# Mutating a minibinder against a Corynebacterium helix-turn-helix regulator

The target is a helix-turn-helix transcriptional regulator from Corynebacterium.

Target sequence: MNTLYSPGAIPVFELRHRVRLAREHASLSQGELAEASGLSRPGIAKIEQGSTKPRRTTLLLIALATGVDSYWLETGESPKTNAFRAPHPPDEHTS

Starting binder, an 82-residue minibinder: DEEFERVVAMALEILEAMAEEEEEEEEEEEYANLRGYSTGGSPSYRVRTFTTRSPSGREYILPIAYRRGGRRRAEVDIYRLQ

Folding the sequences together gives this model.
């Protein structure tokens, strides 16, 4: 079965991409994020470049500082799925 | 307040992660980890203070204390800035 419908590649977001997105979502410079999270500015830059794998503490501090969901930041998964608990309720979330 | 509860839960996770990371790295980084210094006026504790901003724009100060070289988790006190 070869129904060819080839719209092009869809790249996968890596952790470094999610960290950058979180910072930009909060409208913070790397220096501002460093101050808010207690991390160094060069450390944040390395994380966003993929040169350094951040520790879990680092990711939690970034999530707190930027206001993004820490589960999403760590995993790339949507927190609204509640994948570890009860069935997904039929309510709506726009966040 | 659901937002405050979330911040408290994340602060506890940060404390736990810090304790785990401290144990894993103490044997070779005790003196080299000067930047992660504690405000250790108390000889038995390290305190690291974090400020975060919630989606509502509220800021929280998280003075997370844990025993320096300790084998037990420290306490977490959460203060909300308005």
């Amino acid at each position: 079965m070869n129904t060819l419908y080839s719209p092009g590649a869809i790249p996968v977001f890596e952790l470094r991409h999610r960290v950058r997105l979180a910072r930009e979502h909060a409208s913070l410079s790397q220096g501002e994020l460093a101050e808010a999270s207690g991390l160094s500015r060069p450390g944040i830059a390395k994380i966003e470049q993929g040169s350094t794998k951040p520790r879990r503490t680092t990711l939690l501090l970034i999530a707190l500082a930027t206001g993004v969901d820490s589960y999403w930041l760590e995993t790339g998964e949507s927190p609204k799925t509640n994948a570890f608990r009860a069935p997904h309720p039929p309510d709506e979330h726009t966040s | 307040d659901e937002e405050f509860e979330r911040v408290v839960a994340m602060a506890l996770e940060i404390l736990e992660a810090m304790a785990e990371e401290e144990e894993e790295e103490e044997e070779e980084e005790e003196y080299a980890n000067l930047r992660g210094y504690s405000t250790g006026g108390s000889p038995s504790y390290r305190v690291r203070t974090f400020t975060t901003r919630s989606p509502s724009g509220r800021e929280y100060i998280l003075p997370i204390a844990y025993r320096r070289g300790g084998r037990r988790r420290a306490e977490v006190d959460i203060y909300r800035l308005q």

Every structure and outcome here comes from computation, with no measured affinities behind it.

## The binder's first helix

Carrying Ile14Lys and Glu21Gln, the first candidate is predicted to bind worse than the working design, which for now is the starting binder. Both mutations lie in helix 1, where one puts a charge in place of a hydrophobic group and the other removes a charge. Neither binder can be placed reliably on the target, so contacts cannot explain the difference.

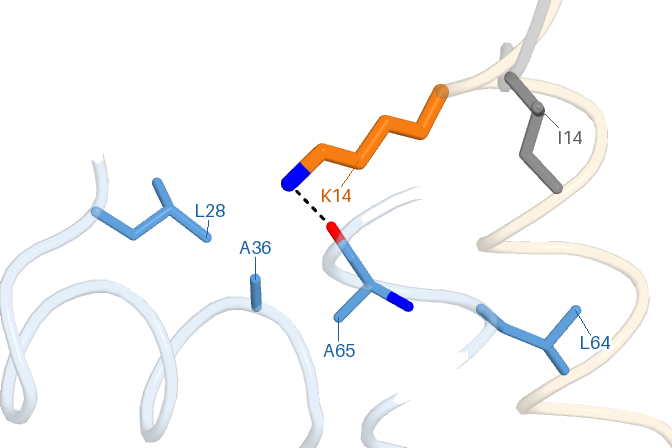
Ile14Lys near target Leu28, Ala36, Leu64 and Ala65 in an overlay, with the old side chain gray, the new one orange and target residues blue. In every panel, a dashed line is a polar contact in that particular model; some don't hold up in repeat predictions, and the text doesn't count them.

The candidate bearing Ile14Pro and Glu25Lys is expected to engage the target less tightly than the working design does. Again there is no trustworthy pose. Proline lacks a backbone NH and may disrupt helix 1, though the charge reversal at position 25 could also contribute.

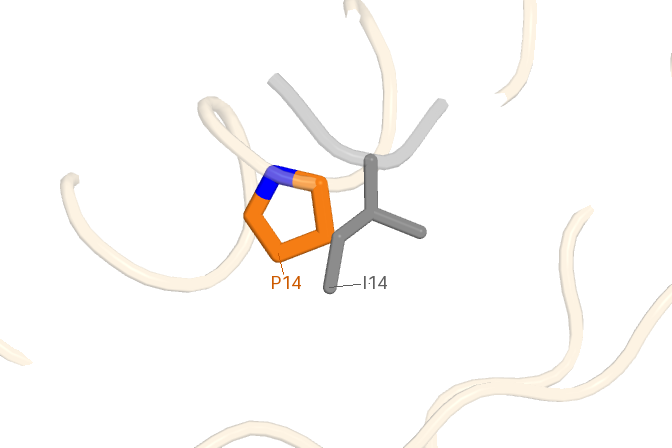
Ile14Pro in an overlay, with no target residue close enough to draw.

Judged against the working design, the Glu21Lys and Pro55Leu candidate has a looser predicted hold. It reverses a charge on the helix and frees a loop backbone that proline had restrained. With the docking still uncertain, neither change can be tied to a contact.

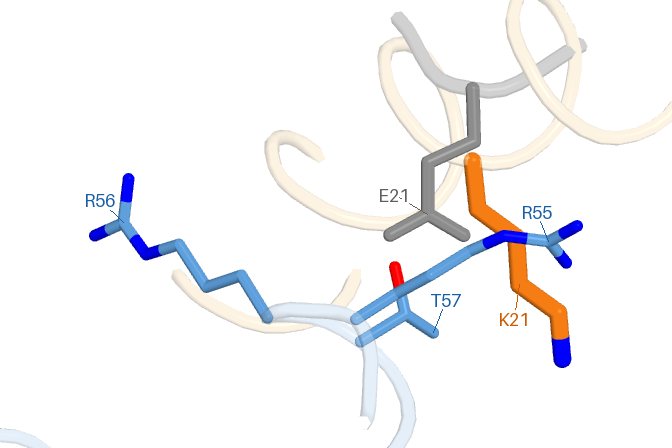
Glu21Lys beside target Arg55, Arg56 and Thr57.

Ala17Gly with Glu21Val is flagged for a predicted loss of affinity. Glycine and valine both favor helices less than the residues they replace, so helix 1 may suffer, but there is no dependable interface to inspect.

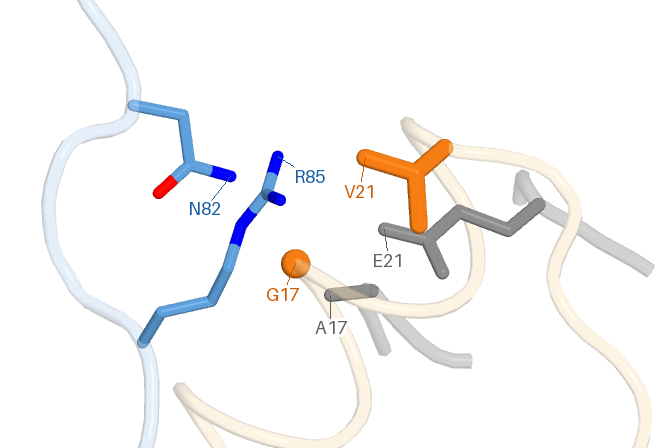
Glu21Val and Ala17Gly in an overlay, with target Asn82 and Arg85.

Arg6Gln, applied alone, yields a binder modelled as looser than the working design. This suggests that arginine's charge or reach is useful early in helix 1, although the unsettled pose cannot show how. The starting binder remains the working design.

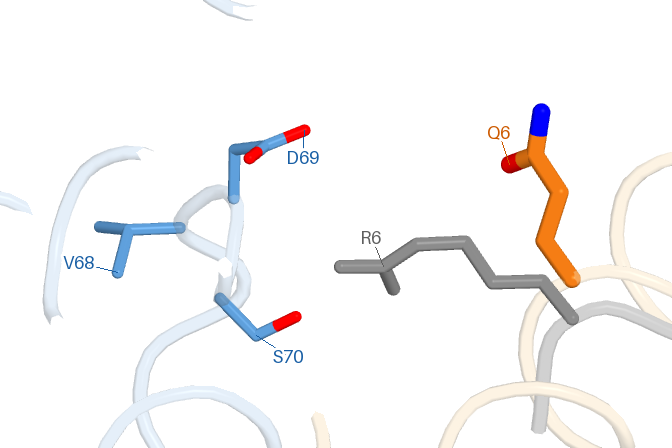
Arg6Gln near target Val68, Asp69 and Ser70.

## Helix, loops and later strands

Carrying Ala19Ile in helix 1 and Leu34Val in a loop, the binder is predicted to bind better than the working design. The complex now takes on a defined pose, yet neither new side chain touches the target consistently. An effect on the binder's own packing is plausible, but the contacts do not establish it. Both mutations are kept.

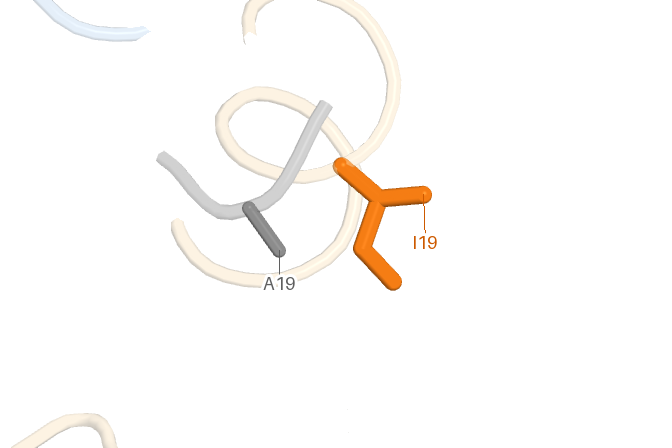
Ala19Ile, with no target residue in close range.

The candidate bearing Ala9Arg in helix 1 and Glu75Arg in strand 3 is expected to engage the target more tightly than the working design does. The pair makes this acidic binder less negative. Neither position has a lasting target contact before or after, so the reason stays open. Both arginines are carried forward.

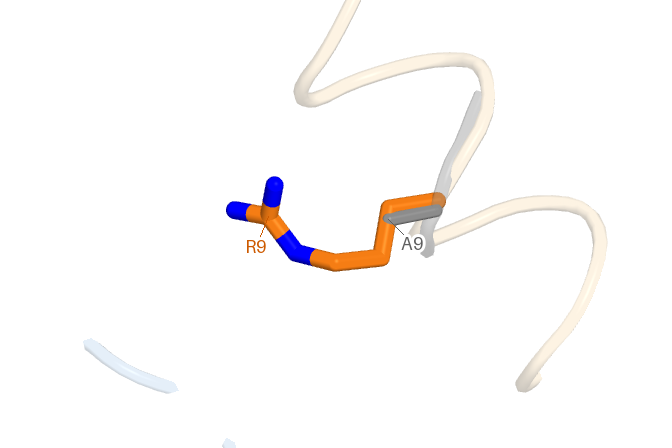
Ala9Arg, with no target residue near enough to show.

Against the working design, the Glu13Met and Ala32Pro candidate has a firmer predicted hold. Binder Glu13 had formed a salt bridge with target Arg56 and a hydrogen bond to Ser70, while resting against Leu60. Methionine keeps only the Leu60 contact, and the new loop proline, like the alanine before it, has no steady partner on the target.

Meanwhile, binder Glu21 begins to lie against target Thr57 and hydrogen-bond to its backbone. A nonpolar neighbor may suit Leu60 well enough to outweigh the lost polar bonds, though the proline could share the credit. This candidate becomes the working design.

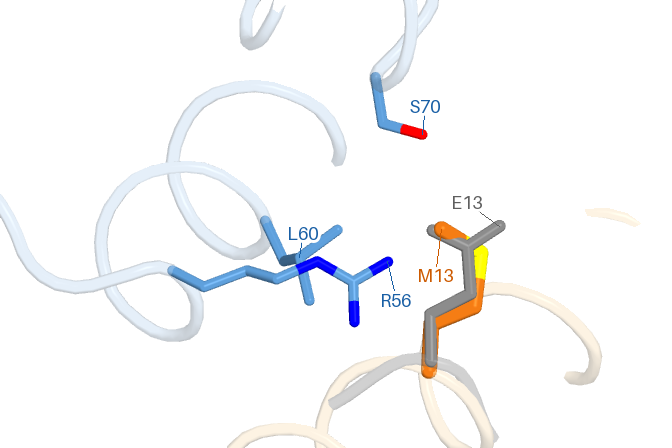
Glu13Met with target Arg56, Leu60 and Ser70.

Glu21Ala with Pro55Lys is flagged for a large predicted loss of affinity, and the pose is no longer reliable. Binder Glu21 had nestled against target Arg55 and Thr57, bonding to the backbone of Arg56 and Thr57 and to the Thr57 side chain. Alanine has no carboxylate to accept such bonds. Binder Pro55 had sat against target Ala65, Thr66 and Gly67, where a long, charged lysine may fit poorly. Either loss could be responsible.

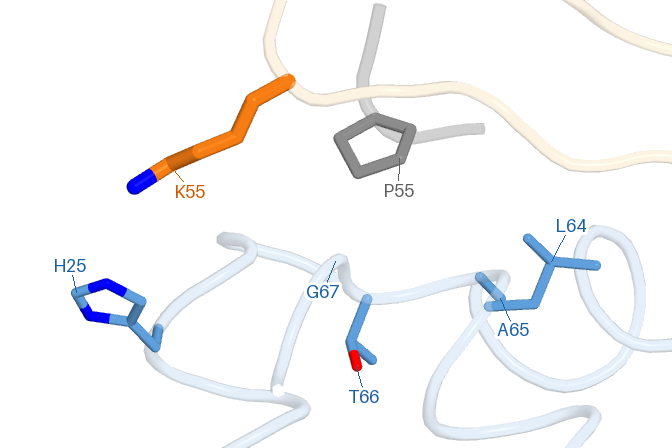
Pro55Lys with target His25, Leu64, Ala65, Thr66 and Gly67.

Pro63Arg, applied to the binder's strand 2, yields a tighter predicted binder than the working design. Neither residue makes steady contact with the target, but binder Glu20 gains a salt bridge to target Arg56. The benefit appears indirect, perhaps because arginine supplies the backbone NH that proline denies a strand. The mutation is retained.

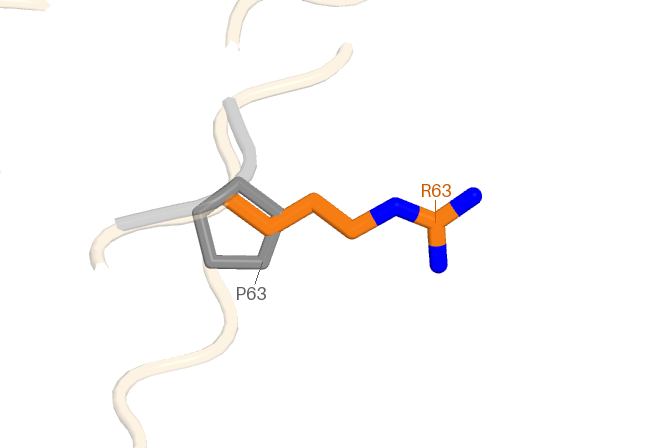
Pro63Arg in an overlay, with no target residue close by.

## The first strand and its partners on helix 1

Carrying Arg6Ser and Ser54Asp, the binder is predicted to bind far worse than the working design, and its placement becomes uncertain. Binder Arg6 had hydrogen-bonded to the backbone of target Ala63 and Val68 and leaned on Gly67. Serine is probably too short to do this, and the earlier glutamine result also favors arginine. Binder Ser54, in strand 1, only grazed target Leu64 and Ala65, but aspartate could be costly beside those nonpolar groups.

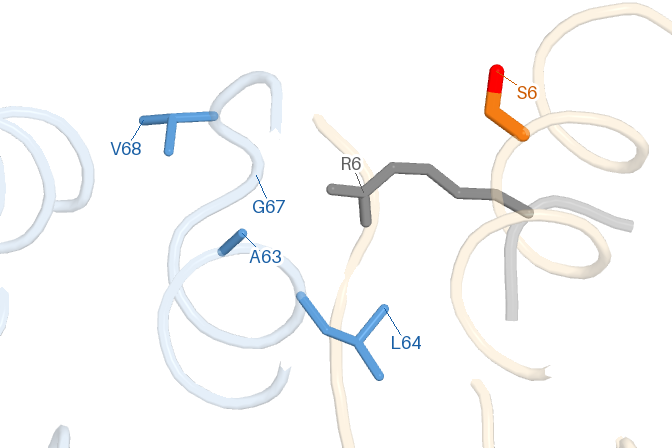
Arg6Ser with target Ala63, Leu64, Gly67 and Val68.

The candidate bearing Ala17Leu and Arg53Glu is expected to engage the target much less tightly than the working design does, and it has no credible pose. Binder Ala17 had fitted against target Arg56 and Thr57, where leucine may be too bulky. Binder Arg53 had lain against target Ala36, joined to it by a hydrogen bond between backbones. Glutamate could make that bond too, so any penalty there may come from repulsion by nearby target Glu32 and Glu35.

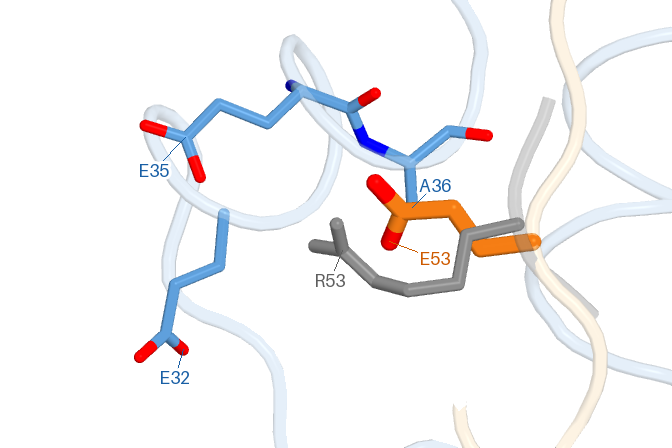
Arg53Glu laid onto the earlier pose, with target Glu32, Glu35 and Ala36.

Judged against the working design, the Phe50Met and Thr52Met candidate has a looser predicted hold. In strand 1, Met50 still meets target Leu61, as phenylalanine did. Met52 keeps threonine's contact with target Leu64 and adds Ala65, but gives up the hydrogen bond to the Ala36 backbone. The salt bridge from binder Glu20 to target Arg56 also disappears. Flexible methionines may support this strand less well than an aromatic ring and a branched side chain.

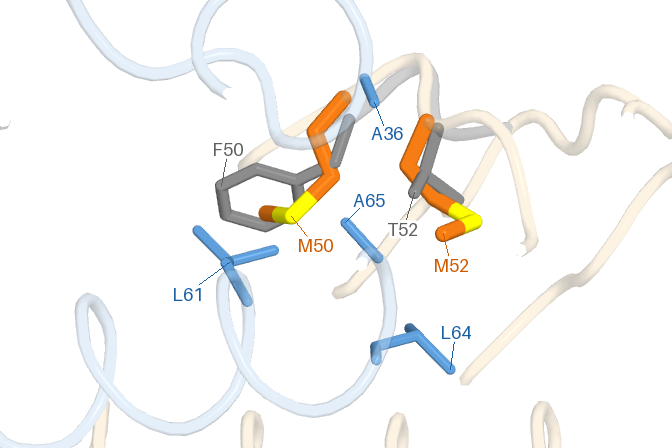
Thr52Met and Phe50Met in an overlay, with target Ala36, Leu61, Leu64 and Ala65.

Met13Thr with Phe50Val is flagged for a steep predicted drop in affinity. The partners are unchanged: binder position 13 touches target Leu60, and position 50 touches Leu61. Both replacements are smaller, however, and probably cover less of these leucines. Keeping a contact does not guarantee keeping its value.

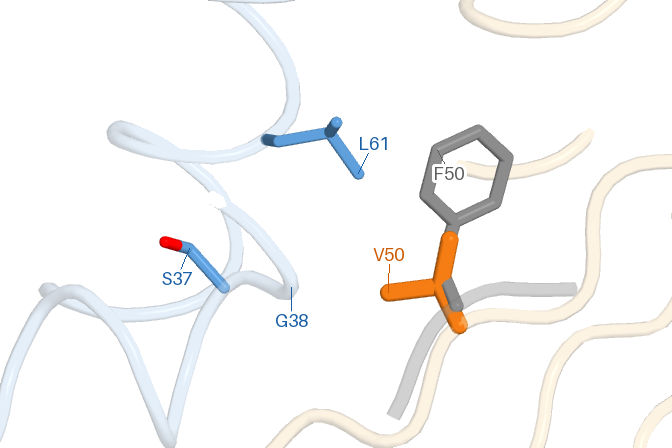
Phe50Val in an overlay, with target Ser37, Gly38 and Leu61.

Arg6Ala and Glu21Leu, applied together, yield a binder modelled as far looser than the working design, with no settled pose. Alanine cannot replace binder Arg6's bonds to the backbone of target Ala63 and Val68. Leucine can supply neither binder Glu21's salt bridge to target Arg55 nor its bonds to the backbone of Arg56 and Thr57. The helix likely loses both polar anchors at once.

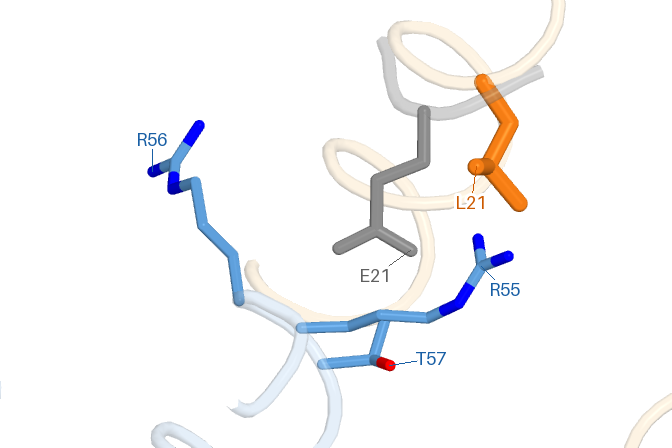
Glu21Leu laid onto the earlier pose, with target Arg55, Arg56 and Thr57.

Carrying Thr52Val and Ser54Leu, the binder is predicted to bind better than the working design. Valine gives up the hydrogen bond to target Ala36 and packs against Leu64 and Ala65, while binder Leu54 only brushes those two residues, as serine did. The pose shifts, separating binder Met10 from target Ala63 and binder Ala17 from target Thr57.

Met52 made the same trade of contacts in a candidate that fared worse, so that trade alone does not explain the gain. Valine's compact, strand-favoring shape may help, as may a more hydrophobic position 54. Both mutations join the working design.

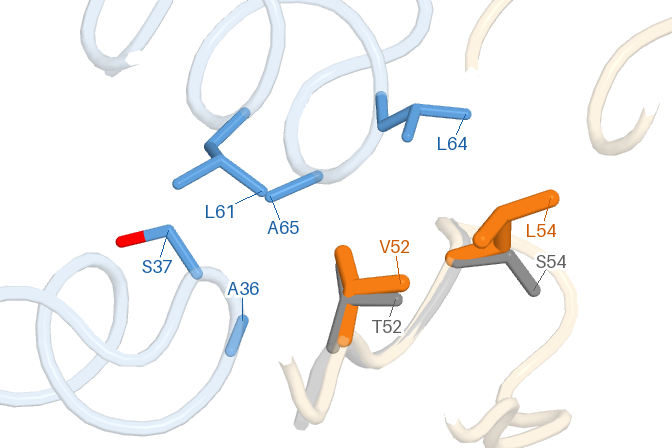
Thr52Val and Ser54Leu with target Ala36, Ser37, Leu61, Leu64 and Ala65.

The candidate bearing Phe4Tyr in helix 1 and Ala74Val in a loop is expected to engage the target about as tightly as the working design does. Both are modest changes at positions with no regular target contact before or after. Neither is adopted.

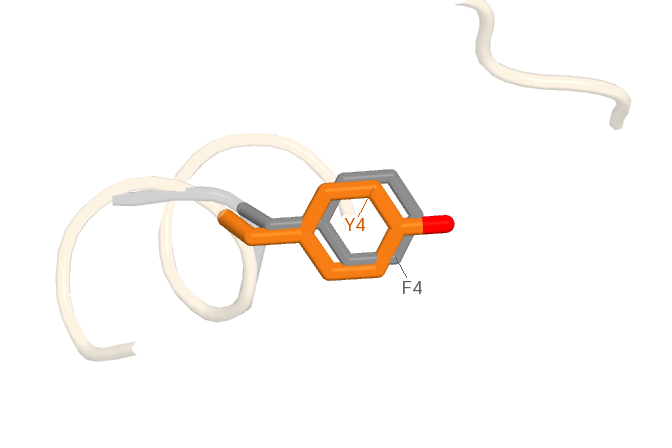
Phe4Tyr, with no target residue within drawing range.

## The whole interface

The best design combines Ala9Arg, Glu13Met, Ala19Ile, Ala32Pro, Leu34Val, Thr52Val, Ser54Leu, Pro63Arg and Glu75Arg. It is predicted to bind far better than the starting binder, with a confidently modelled interface.

Final sequence: DEEFERVVRMALMILEAMIEEEEEEEEEEEYPNVRGYSTGGSPSYRVRTFTVRLPSGREYILRIAYRRGGRRRARVDIYRLQ

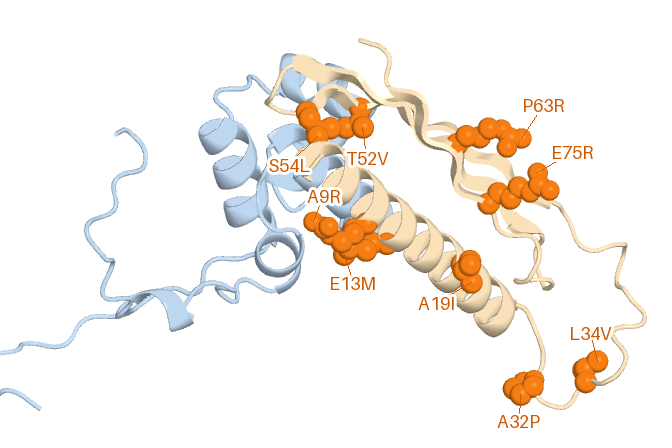
The final complex, with the target pale blue, the binder pale orange and side chains that differ from the start shown as orange spheres.

The predictions favor hydrophobic coverage of the target helix that carries Leu60, Leu61, Leu64 and Ala65. Binder Met10, Met13 and Ile14 gather on Leu60, with Met10 also reaching Leu64 and Ser70. From strand 1, a large Phe50 covers target Leu61 and a compact Val52 meets Leu64 and Ala65. Binder Pro55 continues the surface against target Ala65 and Thr66, while a small Ala17 fits against target Arg56.

Around this patch, the favored polar contacts go to the target's backbone. Binder position 6 suits a long hydrogen-bond donor, arginine, for Ala63 and Val68. Position 21 suits glutamate, which lies against target Arg55 and bonds to Arg56 and Thr57. Binder Arg53 pairs its own backbone with that of target Ala36.

The predictions argue against replacing Arg6, Ile14, Ala17, Glu21 or Pro55 with the residues tried, shrinking binder positions 13 and 50, or putting acids at 53 and 54. Most of these warnings rest on paired mutations, so individual blame is uncertain. Positions away from the target also deserve attention, since several predicted gains arise there.